# Substitutions in a minibinder against a MarR family regulator

The target is a MarR family DNA-binding transcriptional regulator from Saccharopolyspora.

Target sequence: MAAGDVAASPPLTRTLARAARAVTASVEQVVRPEGLTFDQWLVVETLAAEGSLAMAELGERTMITGPTLTRLVDRLVTTALVYREVDPADRRKVMVHLSRRGEALHRAVAPKVAEVEQHLLGGLKRAGAVLEALEGMAER

Starting binder sequence: SLEERAEAALQRFITLQAQAKTPEQYAEANAAFDEYLNLEIRMLDYEEVTEADLAKLEKLLEEFRKYKYARKPVPESLVEAIMQLFASIVKANQ

In silico complex, binder last:
């Protein structure tokens, strides 16, 4: 009986939580000098990647919902990075669009974030398979 | 056009706020002003707009948000200041 009893693999939940916090902290160090919080970057990146989204869809994609998302989007509008468009036929349906300034910011910042992500994944022989597996878990 | 839609949203705000008496009615008016703001921001020429102009806009819009979240009438002086700032900023496709 040796270190094997205490060397059991960390549980999935704790491992993912630690990895997520490390990634978030690393990305925030890159986006903070650009005037963004991590959540603001997440919204900007989501809109850049998926195009314009209704508020409900944006909430689902970013996991930010309710009044928190409303206030976050308000702050992004205030800094001219996004804008809202109300559907003339249904004023309860609000689309969120990345502005031209938001697109320019994304172009400037995205490579810096990608570099951080590459460092975090560096050396992994199966980085692509790991990411695919994690996406599969998130879709459940 | 975006200019026509922005003017329509502003006129709707003016009408709604003039008639409003309840927080719910002020919220409707403030939503119309918010639509006006979003259209004006969409029209900005982001290559020519200065950081100073954006900082002024941010300050005024933060003040507007206090009235938006409180469901209260937006002061006429604040409306006029916001309109004047947008009129002074270079816009794309003007």
């Amino acid at each position: 009986m040796a270190a094997g009893d205490v060397a059991a693999s960390p549980p999935l939940t704790r491992t993912l939580a630690r990895a997520a916090r490390a990634v978030t902290a690393s990305v925030e160090q890159v986006v903070r000098p650009e005037g963004l919080t991590f959540d603001q970057w997440l919204v900007v990146e989501t809109l850049a990647a998926e195009g314009s989204l209704a508020m409900a869809e944006l909430g689902e994609r970013t996991m930010i919902t309710g009044p928190t998302l409303t206030r976050l989007v308000d702050r992004l509008v205030t800094t001219a990075l996004v804008y809202r468009e109300v559907d003339p036929a249904d004023r309860r349906k609000v689309m969120v669009h990345l502005s031209r300034r938001g697109e320019a910011l994304h172009r400037a910042v995205a490579p810096k974030v990608a570099e951080v992500e590459q460092h975090l994944l560096g050396g992994l022989k199966r980085a692509g398979a790991v990411l695919e597996a994690l996406e599969g878990m998130a879709e459940r | 056009s975006l200019e026509e839609r922005a003017e329509a949203a502003l006129q709707r705000f003016i009408t709604l706020q003039a008639q409003a008496k309840t927080p719910e009615q002020y919220a409707e008016a403030n939503a119309a002003f918010d639509e006006y703001l979003n259209l004006e921001i969409r029209m900005l020429d982001y290559e020519e707009v200065t950081e100073a102009d954006l900082a002024k806009l941010e300050k005024l819009l933060e003040e507007f948000r206090k009235y938006k979240y409180a469901r209260k009438p937006v002061p006429e002086s604040l409306v006029e200041a916001i309109m004047q700032l947008f009129a002074s900023i270079v816009k794309a496709n003007q």

All structures and binding effects here are computed predictions that await experimental testing.

## 1. L54E/Y69Q

In binder helix 3, L54 rests against target R101, while Y69 contacts target R71 and hydrogen-bonds to D74. In the L54E/Y69Q variant, the predicted interaction is weakened. No reliable pose emerges. Either substitution may remove useful packing against an arginine.

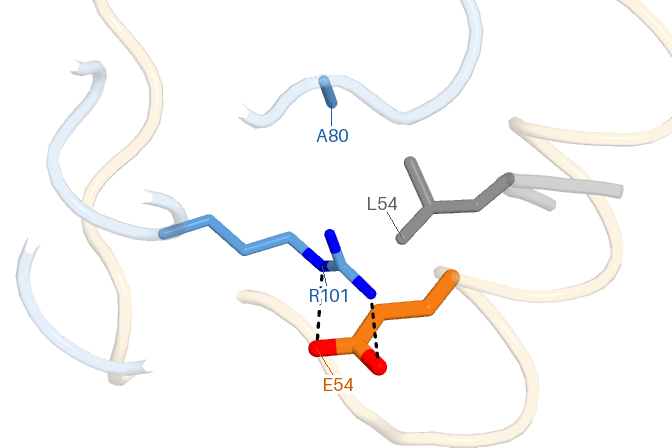
L54E beside target A80 and R101, with the old side chain gray, the new one orange and target residues blue. The close-ups each come from a single predicted structure, whose polar contacts are dashed; the text counts only contacts that most of the models share.

## 2. Y69R

Here only Y69, the partner of target R71 and D74, changes. For the Y69R variant, the predicted strength of binding shrinks. Its placement is uncertain, but losing the ring and bringing positive charge near target R71 could outweigh any attraction to D74.

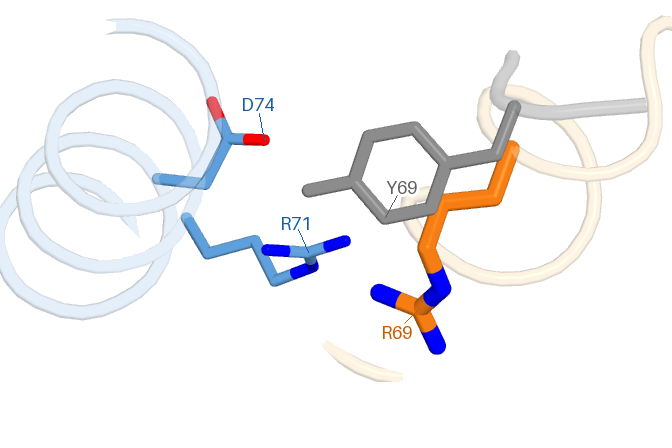
Y69R with target R71 and D74.

## 3. R12W/N38F

Binder R12, in helix 1, sits near the like-charged target R91. N38, in helix 2, lies against target R84 and hydrogen-bonds to its backbone. The computed verdict on R12W/N38F is a loss. The new contacts are unresolved. Phenylalanine cannot make that hydrogen bond, though the tryptophan may also contribute.

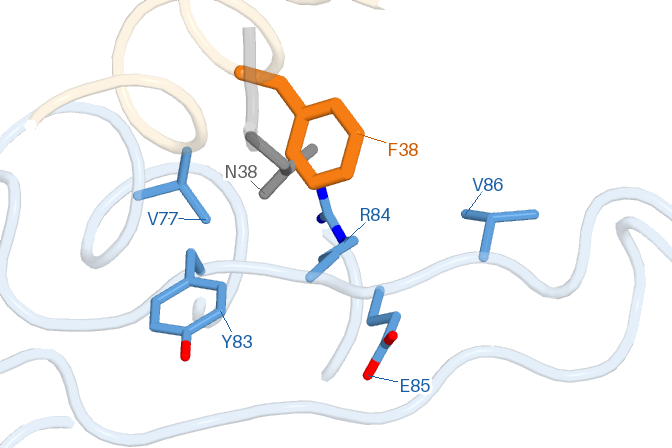
N38F among target V77, Y83, R84, E85 and V86.

## 4. N38K/I41V

N38 changes together with its helix 2 neighbor I41, which touches target V77 and A80. The thing to know about N38K/I41V is that it weakens the predicted interaction. No dependable pose is found. Lysine might repel target R84, and valine might fill the nonpolar patch less fully.

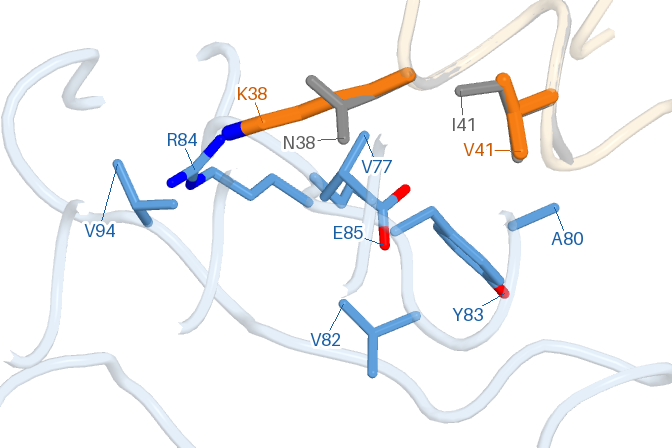
N38K/I41V overlaid on the earlier pose, near target V77, A80, Y83 and R84.

## 5. L37I

L37, in binder helix 2, has no consistent target contact. In the L37I variant, the predicted interaction is greatly strengthened, and it replaces the start as the working design.

I37 only grazes target V77, but other contacts shift. Binder I41 gains target Y83, binder E58 gains target T79, and binder Y46 trades target S99 for A104. Moving the side chain's branch closer to the backbone may seat the helices better.

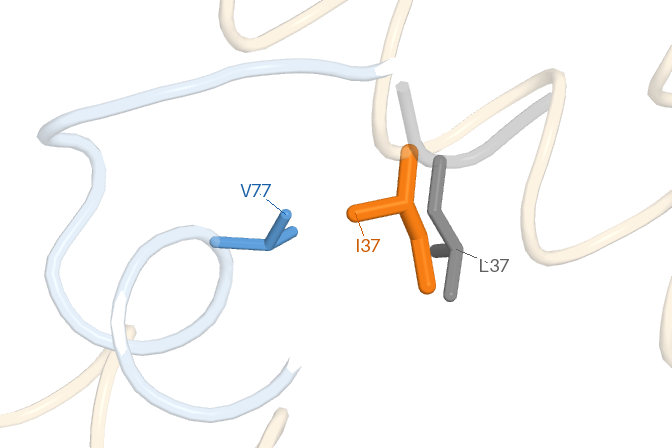
L37I beside target V77.

## 6. L54Y/E62L

In helix 3, L54 contacts target R101 and E62 contacts target T78. For the L54Y/E62L variant, predicted binding grows much stronger, and both substitutions join the working design.

Y54 spans target A80 and R101, L62 keeps the T78 contact, and binder E51 forms a salt bridge to R101. The broad ring plausibly covers more surface, although this pair alone cannot apportion the credit.

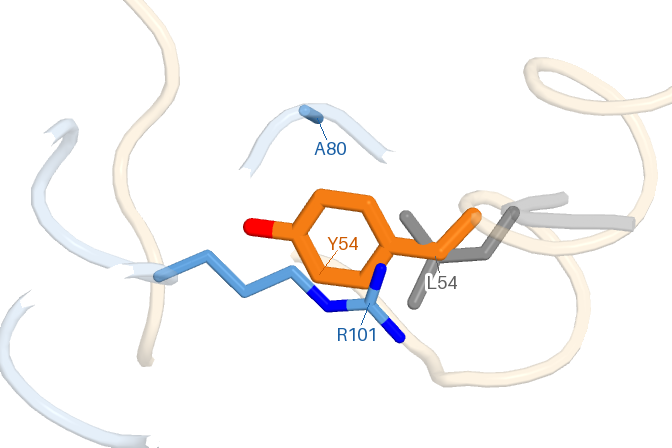
L54Y with target A80 and R101.

## 7. N38L/R42M

Both helix 2 residues touch target Y83. N38 also bonds to the target R84 backbone, and R42 forms a salt bridge with target E85. The computed verdict on N38L/R42M is a large loss. The binder cannot be placed reliably, perhaps because nonpolar side chains support neither polar link.

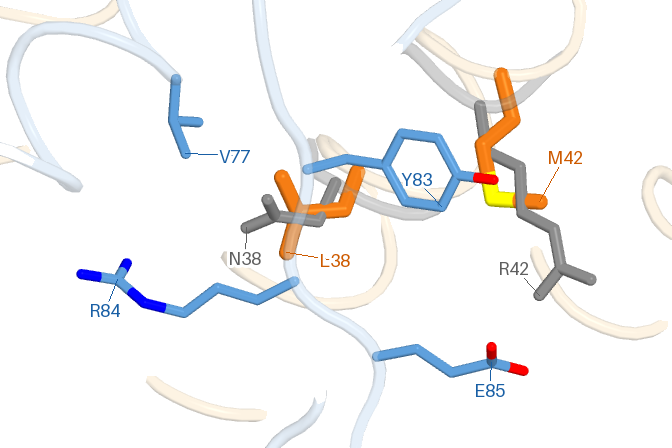
N38L/R42M near target V77, Y83, R84 and E85.

## 8. N38A/L44V

Binder N38 contacts target Y83 and R84, while L44, further along helix 2, brushes target R100. The thing to know about N38A/L44V is that it greatly weakens the predicted interaction.

V44 still brushes R100, but A38 scarcely reaches its partners and lacks the hydrogen bond. Binder D34 loses its salt bridge to target R84, and binder I41 loses target V77. The asparagine may therefore help hold neighboring contacts in register.

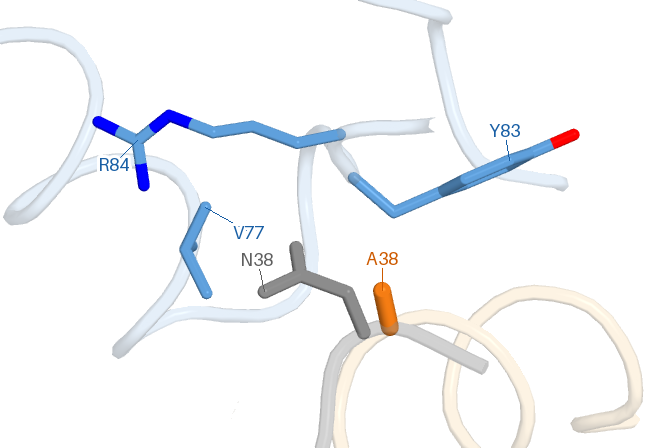
N38A with target V77, Y83 and R84.

## 9. L62N/Q94R

Binder L62 lies against target T78, and the binder's terminal Q94 lightly touches target R100. In the L62N/Q94R variant, the predicted interaction is roughly preserved, and the working design stays unchanged.

N62 only skims T78, R94 has no lasting contact, and binder D34 approaches the like-charged target D74. Close packing at position 62 appears dispensable.

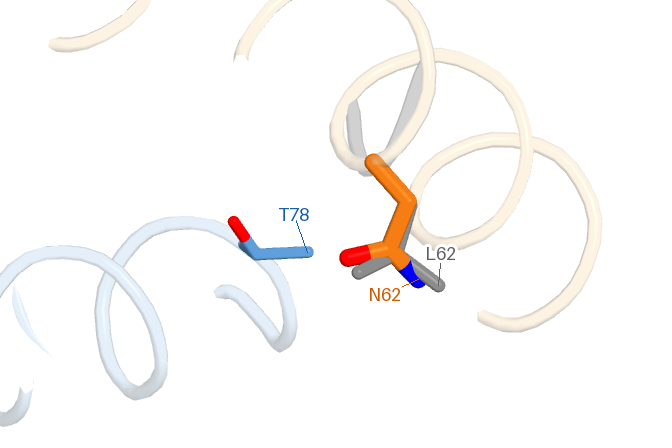
L62N beside target T78.

## 10. N38V/K68H

Binder N38 bonds to the target backbone. K68, in helix 3, forms a salt bridge with target D74 while lying near the positive R84. For the N38V/K68H variant, the predicted strength of binding shrinks sharply. No trustworthy pose results. Valine cannot supply the hydrogen bond, and a mostly neutral histidine probably gives up the salt bridge.

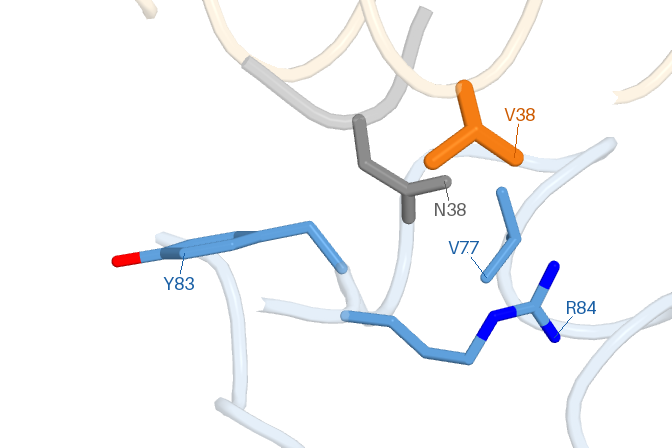
N38V with target V77, Y83 and R84.

## 11. R65S

R65, in binder helix 3, makes glancing contacts with target D74, R75 and T78. The computed verdict on R65S is neutral, and it is not carried forward.

S65 just reaches T78, while target R75 gains a salt bridge with binder E58 and packing from binder L62. These may offset whatever the binder's arginine contributed.

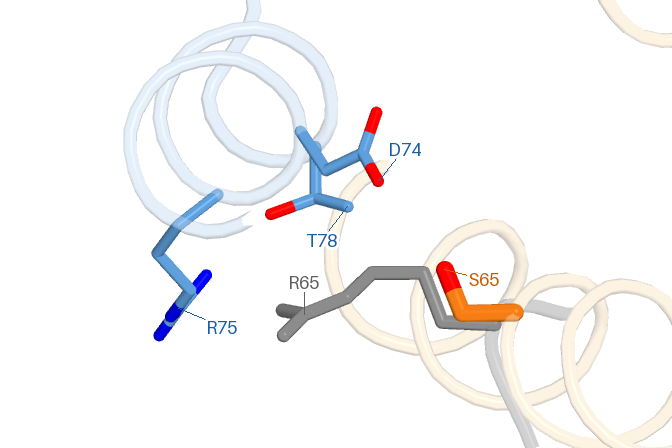
R65S with target D74, R75 and T78.

## 12. I41R/L44F

Binder I41 nestles among target V77, A80 and Y83, while L44 grazes target R100. The thing to know about I41R/L44F is that it severely weakens the predicted interaction. The pose is undetermined. A long, charged side chain probably suits that nonpolar patch poorly, though the added bulk at 44 may also matter.

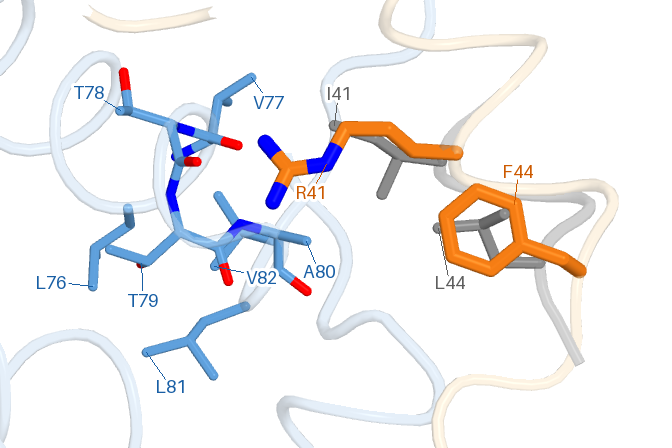
I41R/L44F overlaid on the earlier pose, beside target L76 through V82.

## 13. N38W

Binder N38, with its packing on target Y83 and R84 and its bond to the R84 backbone, now changes alone. In the N38W variant, the predicted interaction is greatly weakened.

W38 contacts target V77, R84 and V86, but the hydrogen bond is gone, and binder D34 nears target D74. Extra nonpolar surface apparently cannot replace a compact, well-placed amide.

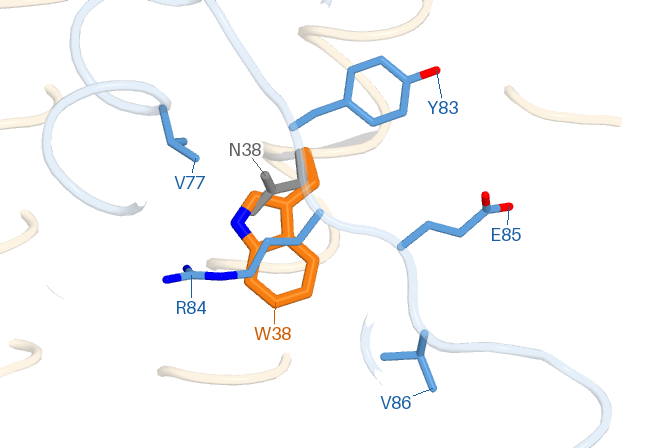
N38W among target V77, Y83, R84, E85 and V86.

## 14. I41G/Y54L

Binder I41 covers target V77, A80 and Y83, and binder Y54 covers A80 and R101. For the I41G/Y54L variant, the predicted strength of binding falls steeply. No clear pose is available. Both substitutions likely strip packing from around target A80, and glycine may also destabilize helix 2.

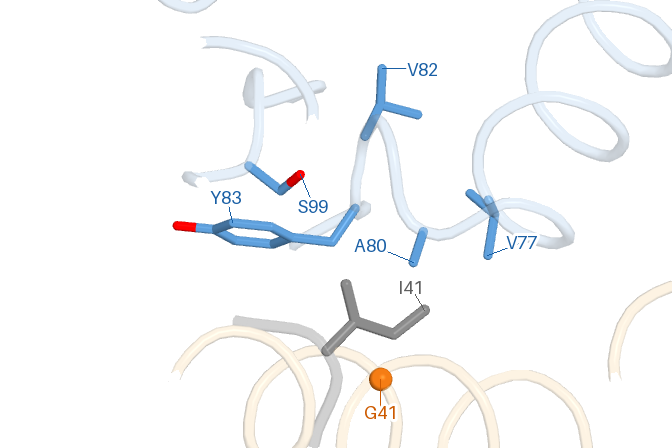
I41G with target V77, A80, V82, Y83 and S99.

## 15. I41G/Y46L

The same substitution at 41 accompanies one at Y46, which in helix 2 contacts target R100, R101 and A104. The computed verdict on I41G/Y46L is a large loss. New contacts cannot be assigned. The shared glycine suggests that losing I41 is costly, though neither variant isolates it.

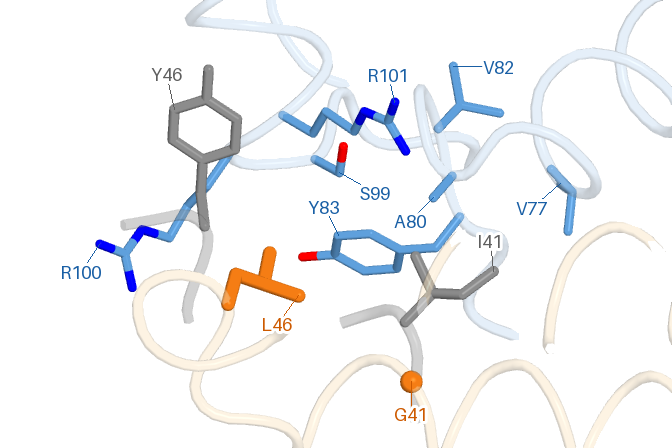
I41G/Y46L near target V77, A80, Y83, R100 and R101.

## 16. E47L/R65L

E47, in a binder loop, has no stable target contact, and R65 only skims target D74, R75 and T78. The thing to know about E47L/R65L is that it strengthens the predicted interaction. It becomes the working design.

L65 settles against D74 and T78, and L47 brushes target R100. Binder D45 gains contact with target S99 and a backbone hydrogen bond to R100. Meanwhile, binder Y46 leaves target R100 and R101, and binder N38 leaves target Y83. The benefit could come from closer packing at 65, less positive charge near target R75, or rearrangement around the loop.

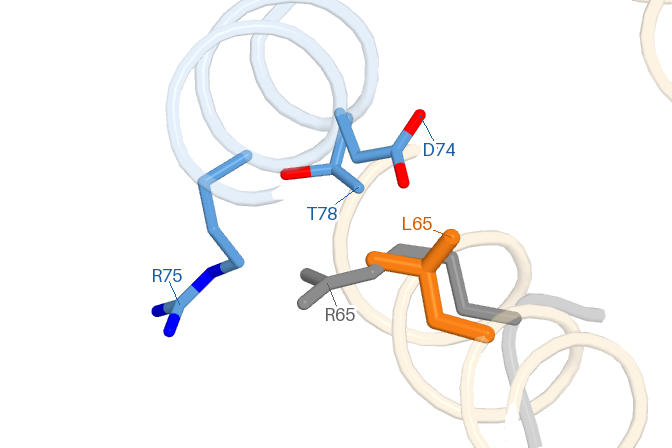
R65L with target D74, R75 and T78.

## 17. Y46H/L62E

Binder Y46 now lacks a steady partner, while L62 rests on target R75 and T78. In the Y46H/L62E variant, the predicted interaction is roughly preserved, so neither substitution is kept.

H46 also stays unengaged. E62 retains both contacts and adds a salt bridge to R75, whose benefit may be offset by the cost of shedding water from the charges.

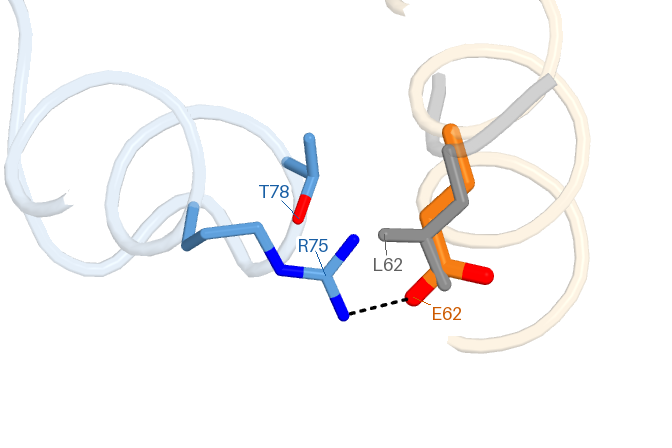
L62E with target R75 and T78.

## The resulting design

The best design overall carries L37I/E47L/L54Y/E62L/R65L and is predicted to bind far better than the start.

Final binder sequence: SLEERAEAALQRFITLQAQAKTPEQYAEANAAFDEYINLEIRMLDYLEVTEADYAKLEKLLLEFLKYKYARKPVPESLVEAIMQLFASIVKANQ

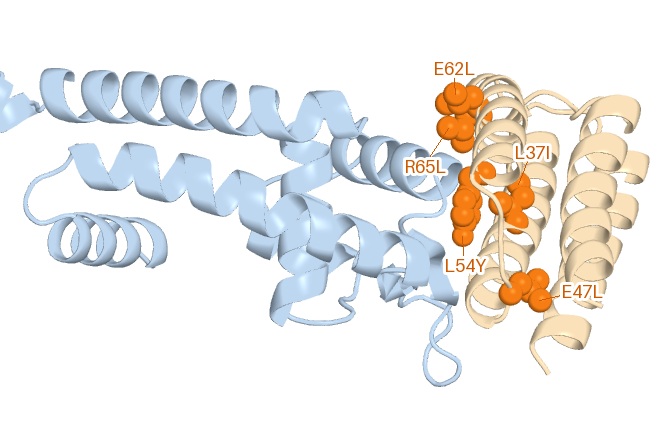
The final complex, with the target pale blue, the binder pale orange and side chains that differ from the start as orange spheres.

## What this target wants

On binder helix 2, the predictions favor asparagine at 38, bonded to the target R84 backbone, and isoleucine at 41, against target V77, A80 and Y83. Every variant altering either fares worse, although only N38W tests one alone. Isoleucine at 37 is strongly favored over leucine despite little direct contact. Salt bridges from binder D34 and R42 to target R84 and E85 flank this center.

On helix 3, the favored design places Y54 across target A80 and R101, L65 against target D74 and T78, and K68 and Y69 beside target D74. Support for Y54, L65, K68 and the loop's L47 comes from paired substitutions. Position 62 appears tolerant, as does 46 once it has left the interface.

The predictions argue against giving up the amide at 38, putting charge or glycine at 41, or exchanging the ring at 69 for arginine.